# A minibinder against a CdiI immunity protein

The binder covered a patch of helices and loops on its target, a CdiI immunity protein domain-containing protein from Pseudomonadota. Leucines and a phenylalanine lay there among acidic side chains, with a proline-rich loop at one end. All structures and binding effects described here were computed, not measured.

Target sequence, possibly one domain of the protein: MMVPNTPLVFKRMCQNFGPDLGEFVSSWEDLSLLALHNLEISEARSLAPFIEDLLSGRYSDEDLKEFWWTMPVTTVFDSGNEVRRLLQQIREALTQPPYAEKR

Starting binder, 83 residues: EEEEEEEEEIRYYRKLAKLLLRIYRLYKKKFGRLKYKHEGGEEEYDEEYTEEKLEYYEEALDDALDYLERMRERREEEEEEEQ

Modelled complex:
């Protein structure tokens, strides 16, 4: 089944990536930092439901790879597992300062 | 409590600044030789796009450093008010 409509904020996040980053960025944590760095906190938090859906178990690695290729990205992954790992790291980053809810 | 959150935020921007500086330096070293995927499935070099990304990361780095400088100045002002 096709992925639900993609939020504009998610597409903006994807534009934070540049070519060949896999050669230079040493960790998924660093990539998630890059992904979120220029989003307002409320914008970044608005990504959580969409990312949870992508990680819900409904999508295979191939589904996620195909989805990622439809995004405005210049960093490509050879496997959907890499897309899944990045999304998992972004989800984790949203639970940390400055994005974590204080309430 | 509030100081702990401020310290975590400062650590966040320090990590961000280090990352952005690393990317900037590496892209500058590889200027014009970066590969990215075009429609059609092949990786190609694009000097203009590489230059745009280099500028993007430089601006993001400057913003992160400005934030860190403002936080340093604010803490110095608070210390002076206590004296």

The binder's first helix ran from the target's P97 and P98, past L33 and L34, to the acidic D20 and E23. Its second helix added contacts around target H37 and N38. Each design was made from the best one so far, called the parent, and compared with it. All mutations were in the binder.

## 1. L19H

L19H, in the middle of the first helix, was computed to be unfavorable. The leucine had rested against target D30, L33 and L34, and with histidine the binder could no longer be placed reliably. A flat, polar ring was probably a poor partner for the target's leucines.

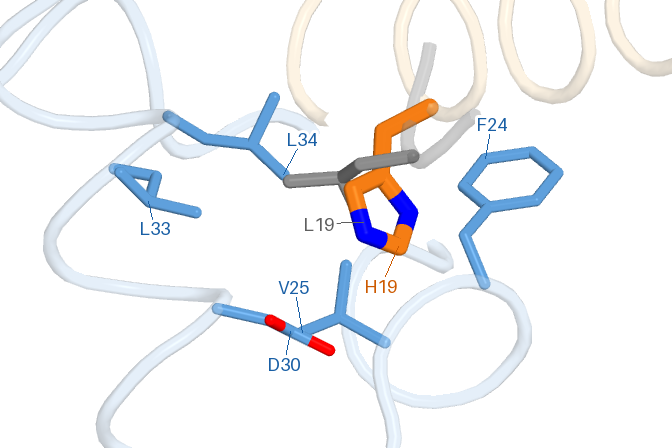
Binder L19H beside target F24, V25, D30, L33 and L34, with the old side chain in gray, the new one in orange and target residues in blue. Each close-up shows one of several predicted models, with close polar atoms joined by dashes; only those that persist from model to model count as bonds in the text.

## 2. E8S+L19Q

Predicted affinity fell with E8S+L19Q, both in the first helix. Binder E8 had touched target P97, and L19 had covered target L33 and L34. The new complex was too uncertain to show what replaced these contacts. Glutamine may have put a polar amide against a nonpolar surface, though its effect could not be separated from the serine's.

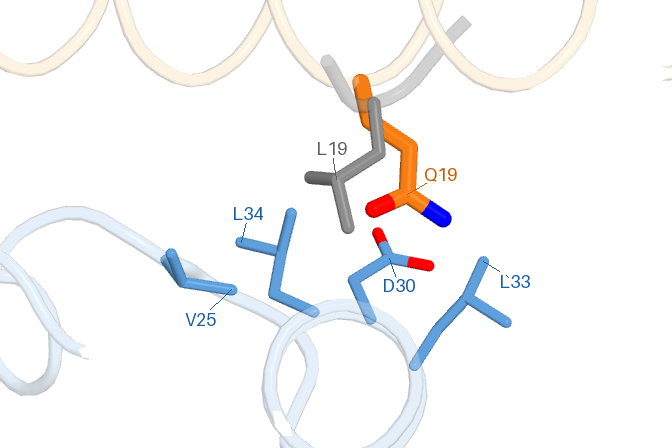
L19Q in the binder, shown with target V25, D30, L33 and L34.

## 3. L16V

L16V, a helical turn before binder L19, left predicted affinity about the same and was not kept. Leucine had reached target L33 and H37, whereas the shorter valine reached only H37. Binder L20 also came into contact with H37, which may have offset the loss.

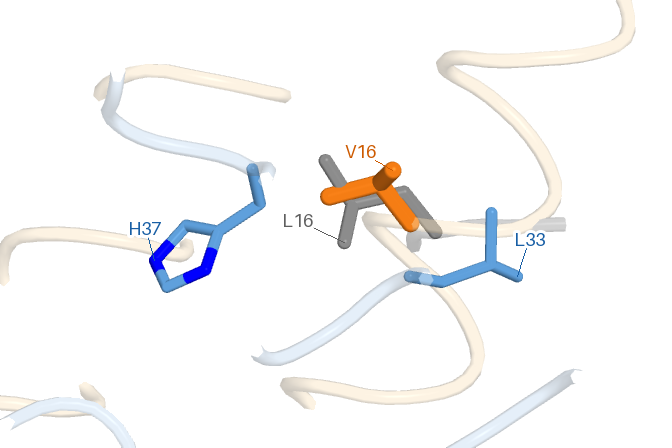
L16V in the binder, next to target L33 and H37.

## 4. E8K+I23Y

The E8K+I23Y design was expected to be a weaker binder. In the parent's first helix, E8 lay against target P97, and I23 nestled among target L21, V25 and L34. No dependable binding arrangement emerged for the mutant. Tyrosine may have been too bulky for the isoleucine's space, but the charge reversal at binder position 8 could also have contributed.

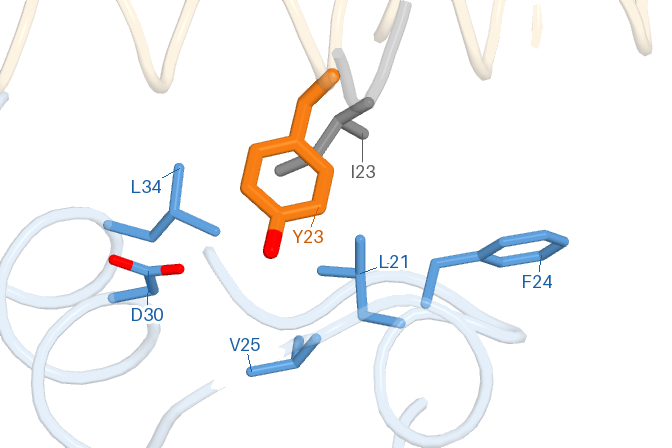
Binder I23Y with target L21, F24, V25, D30 and L34.

## 5. K30R

K30R, late in the first helix, was computed to be roughly neutral, and the parent stayed. Arginine preserved the lysine's salt bridges to target D20 and E23 and added packing against target F24. Elsewhere, binder Y12 stopped packing against target Y99. Either positive side chain seemed to suit this acidic edge.

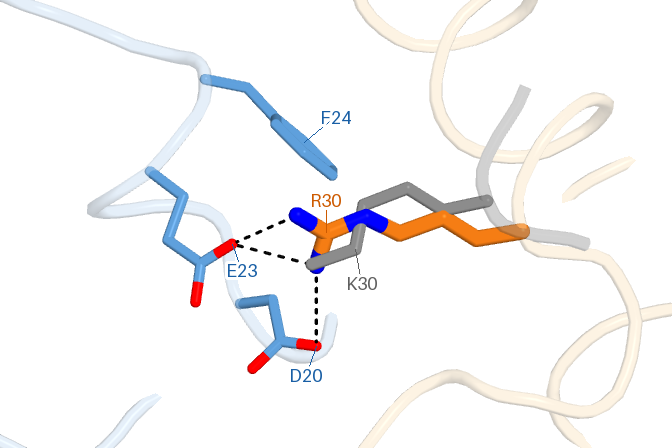
Binder K30R near target D20, E23 and F24.

## 6. L19N

With L19N, predicted affinity fell. The leucine's packing on target D30, L33 and L34 gave way to an uncertain complex. Asparagine is close to leucine in size and branching but ends in a polar amide, which suggested that shape alone was not enough here.

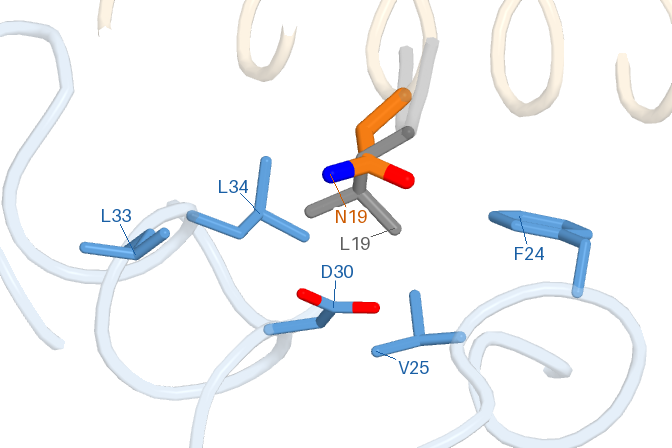
L19N in the binder, amid target F24, V25, D30, L33 and L34.

## 7. L19E

L19E was computed to be unfavorable. The model could not settle on a placement for the binder. Glutamate would have brought a negative charge next to target D30 while taking nonpolar cover away from target L33 and L34, so both repulsion and the cost of burying a charge were plausible causes.

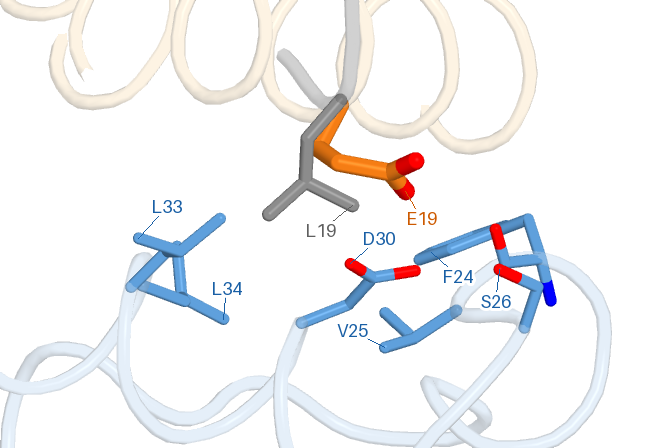
Binder L19E with target F24, V25, S26, D30, L33 and L34.

## 8. L16D

L16D was expected to make a weaker binder. The parent's leucine had leaned on target L33 and H37, but the aspartate design gave no trustworthy complex. Since valine had been tolerated here, the likely problem was charge more than shortness: a carboxylate gives up favorable contact with water when pressed against a leucine.

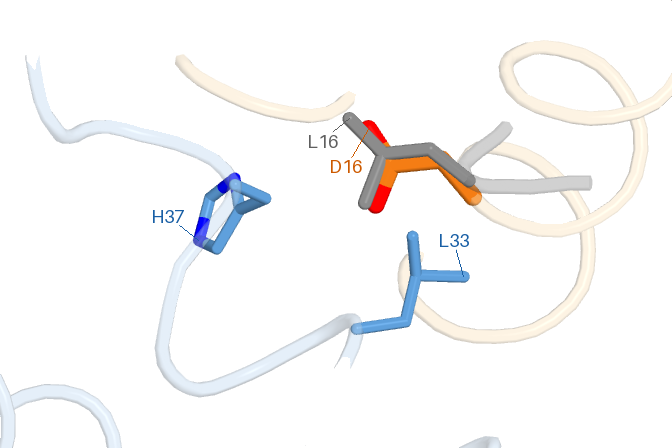
Binder L16D beside target L33 and H37.

## 9. Y27R+K30Y

Y27R+K30Y, toward the end of the first helix, lowered predicted affinity. Binder Y27 had lain against target G18, P19 and L21 and hydrogen-bonded to the P19 backbone, while K30 had paired with target D20 and E23. The mutant's position on the target was unresolved. The aromatic ring and the positive charge had effectively traded places, perhaps separating each from its partners, but neither mutation was tested alone.

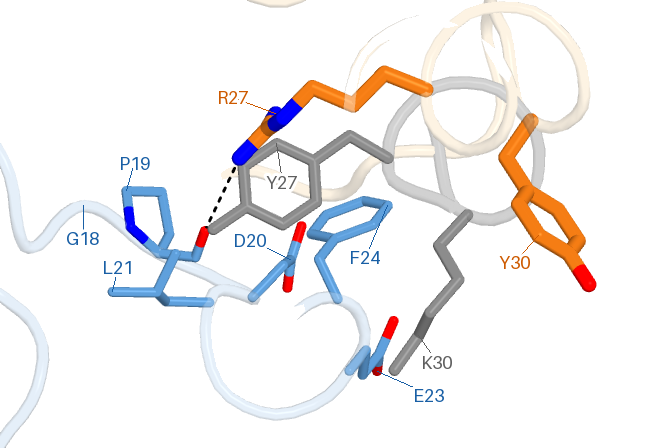
Y27R+K30Y in the binder, with target G18, P19, D20, L21, E23 and F24.

## 10. L19K+K37L

The first-helix pair L19K+K37L was computed to be unfavorable. Binder K37 had made no consistent target contact, whereas L19 had packed against target D30, L33 and L34. The resulting complex was unreliable. Lysine could in principle have paired with D30, but the outcome fitted a preference for a nonpolar side chain at position 19. An effect of K37L could not be excluded.

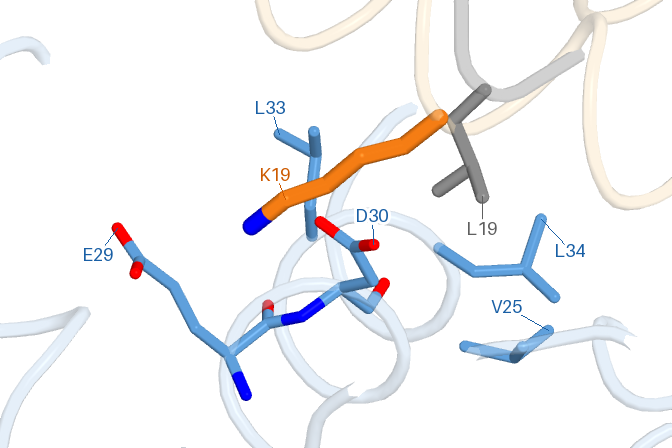
Binder L19K, with the mutant overlaid on the parent's pose, beside target V25, E29, D30, L33 and L34.

## 11. E8L

Predicted affinity rose with E8L, near the start of the first helix, and this design became the parent. Leucine packed against target P97 as glutamate had, and binder E9 gained contact with target P98. A nonpolar side chain was probably a better match for the proline ring. The gain came even though the second helix lost hydrogen bonds, from binder K53 to the backbone of target Q15 and F17 and from binder Y56 to target N16.

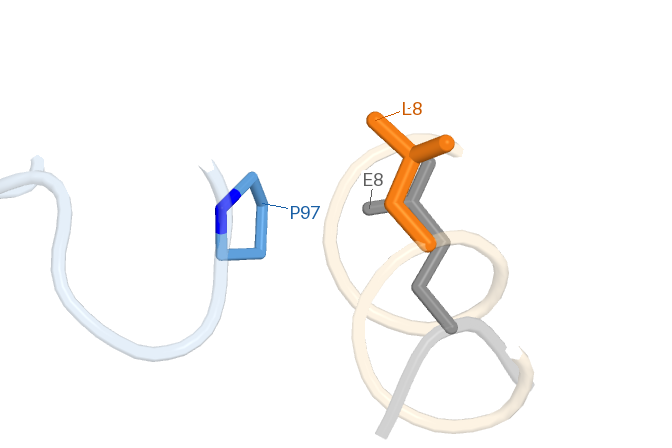
Binder E8L beside target P97.

## 12. F31L

The F31L design was expected to be a stronger binder and took over as the parent. Neither phenylalanine nor leucine at this first-helix position touched the target consistently. Elsewhere, binder L16 gained packing on target L33, a contact also seen in the starting design, and binder Y27 formed a hydrogen bond to target D20. Binder Y49 lost contact with target P19. The effect was presumably indirect, perhaps a change in how the helix sat.

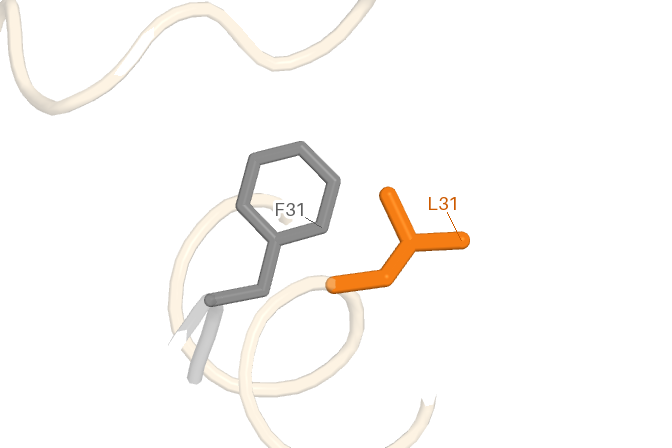
Binder F31L, with no target residue close enough to be drawn.

## 13. K15Y

K15Y, in the first helix, was computed to be unfavorable. Lysine had both lain against target E29 and formed a salt bridge with it, while tyrosine only grazed target E29 and L33. Binder L16 also lost its packing on target L33, and binder L19 its packing on target L34. The charge pair may have helped seat the neighboring leucines.

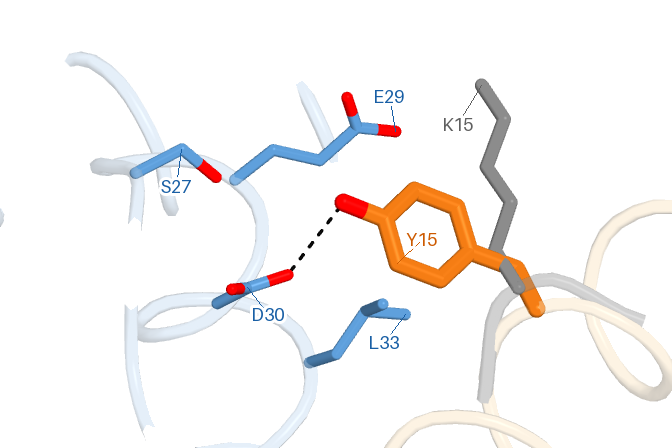
Binder K15Y with target S27, E29, D30 and L33.

## 14. Y57F

Predicted affinity held about level with Y57F, in the second helix, and the mutation was not adopted. In the starting design, this tyrosine had hydrogen-bonded to the backbone of target N16 and G18, but in the current parent it merely brushed target L34 and H37. Phenylalanine packed against target L34. The hydroxyl apparently contributed little by this stage, and the firmer packing brought no clear benefit.

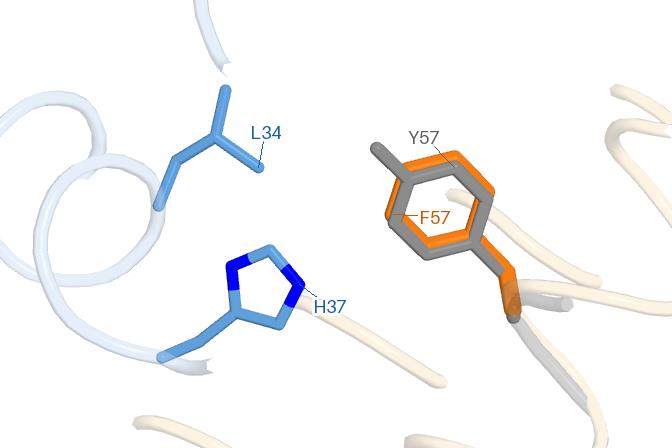
Binder Y57F next to target L34 and H37.

## 15. E1S+E9S

E1S+E9S was computed to be favorable, and both mutations were carried forward. Position 1, in the binder's opening loop, had no regular target contact with either side chain. In the first helix, S9 packed against target P98 as E9 had, and binder E5 gained contact with target P97. Less negative charge or less bulk may have eased the approach to the prolines, but neither mutation could be credited individually.

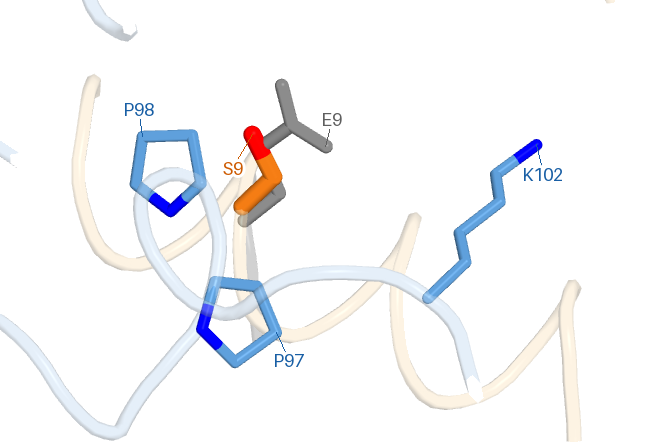
Binder E9S near target P97, P98 and K102.

## 16. I23L

I23L lowered predicted affinity. The first-helix isoleucine now packed against target F24, and leucine did the same. However, binder L16 lost contact with target L33, binder R22 lost its hydrogen bond to the target F24 backbone, and binder K30 lost its salt bridge to target E23. The two side chains differ only in branching, so the isoleucine's shape may have helped align the helix.

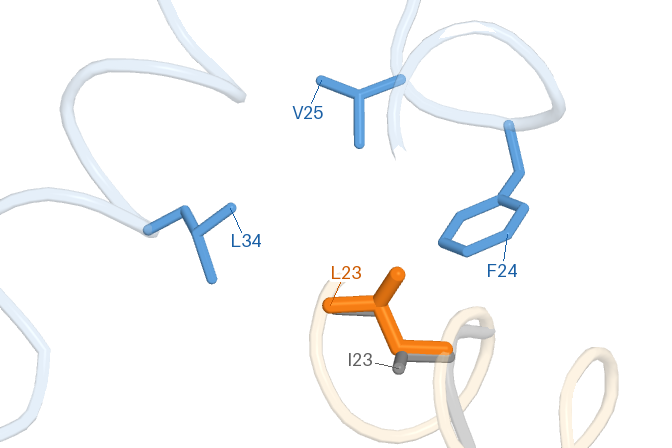
Binder I23L with target F24, V25 and L34.

## 17. E5S+Y57F

E5S+Y57F was expected to bind about as well as the parent, which was retained. In the first helix, serine only skimmed target P97, where glutamate had packed. In the second, phenylalanine made firmer contact with target L34 than tyrosine had. Because Y57F alone had been neutral on the previous parent, E5S probably mattered little too.

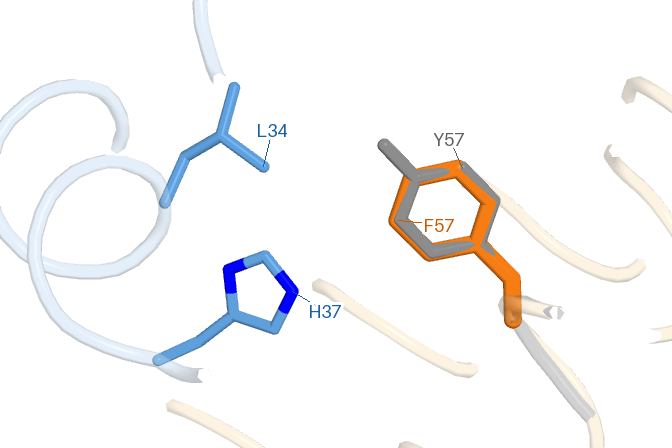
Y57F in the binder, shown with target L34 and H37.

## The resulting binder

The best design was number 15, which carried E1S+E8L+E9S+F31L relative to the start. Its predicted affinity was far higher than the starting binder's, and its interface was modelled with confidence.

Final sequence: SEEEEEELSIRYYRKLAKLLLRIYRLYKKKLGRLKYKHEGGEEEYDEEYTEEKLEYYEEALDDALDYLERMRERREEEEEEEQ

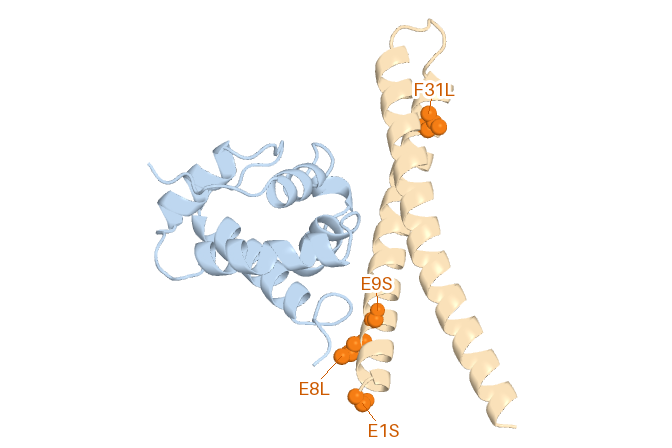
The final complex, with the target in pale blue, the binder in pale orange and the side chains that differ from the start as orange spheres.

## What the target wants from a binder

The predictions favored a long helix with a nonpolar center over target L33 and L34. Binder position 19 suited leucine, and every polar or charged replacement, alone or in a pair, lowered predicted affinity. Position 16 accepted leucine or valine, but not aspartate. Position 23, against target F24, preferred isoleucine even to leucine.

Around that center, the predictions favored positive side chains facing the target's acids: lysine at binder position 15 for target E29, and lysine or arginine at position 30 for target D20 and E23. Beside target P97, binder position 8 preferred leucine to glutamate. Serines at positions 1 and 9 were favorable as a pair, as was leucine at position 31, away from the target. Position 57 took tyrosine or phenylalanine about equally well.

Other binder residues contributed to the final interface without being tested alone. Y12 and Y13 lay against target P98, with Y12 also hydrogen-bonding to target Y99. R22 paired with target D30, L26 packed on target E23 and F24, Y27 hydrogen-bonded to target D20, and Y56 to target H37 and N38.

The predictions argued against polar or charged groups in the nonpolar center, against reshaping binder I23, and against giving up the salt bridge to target E29.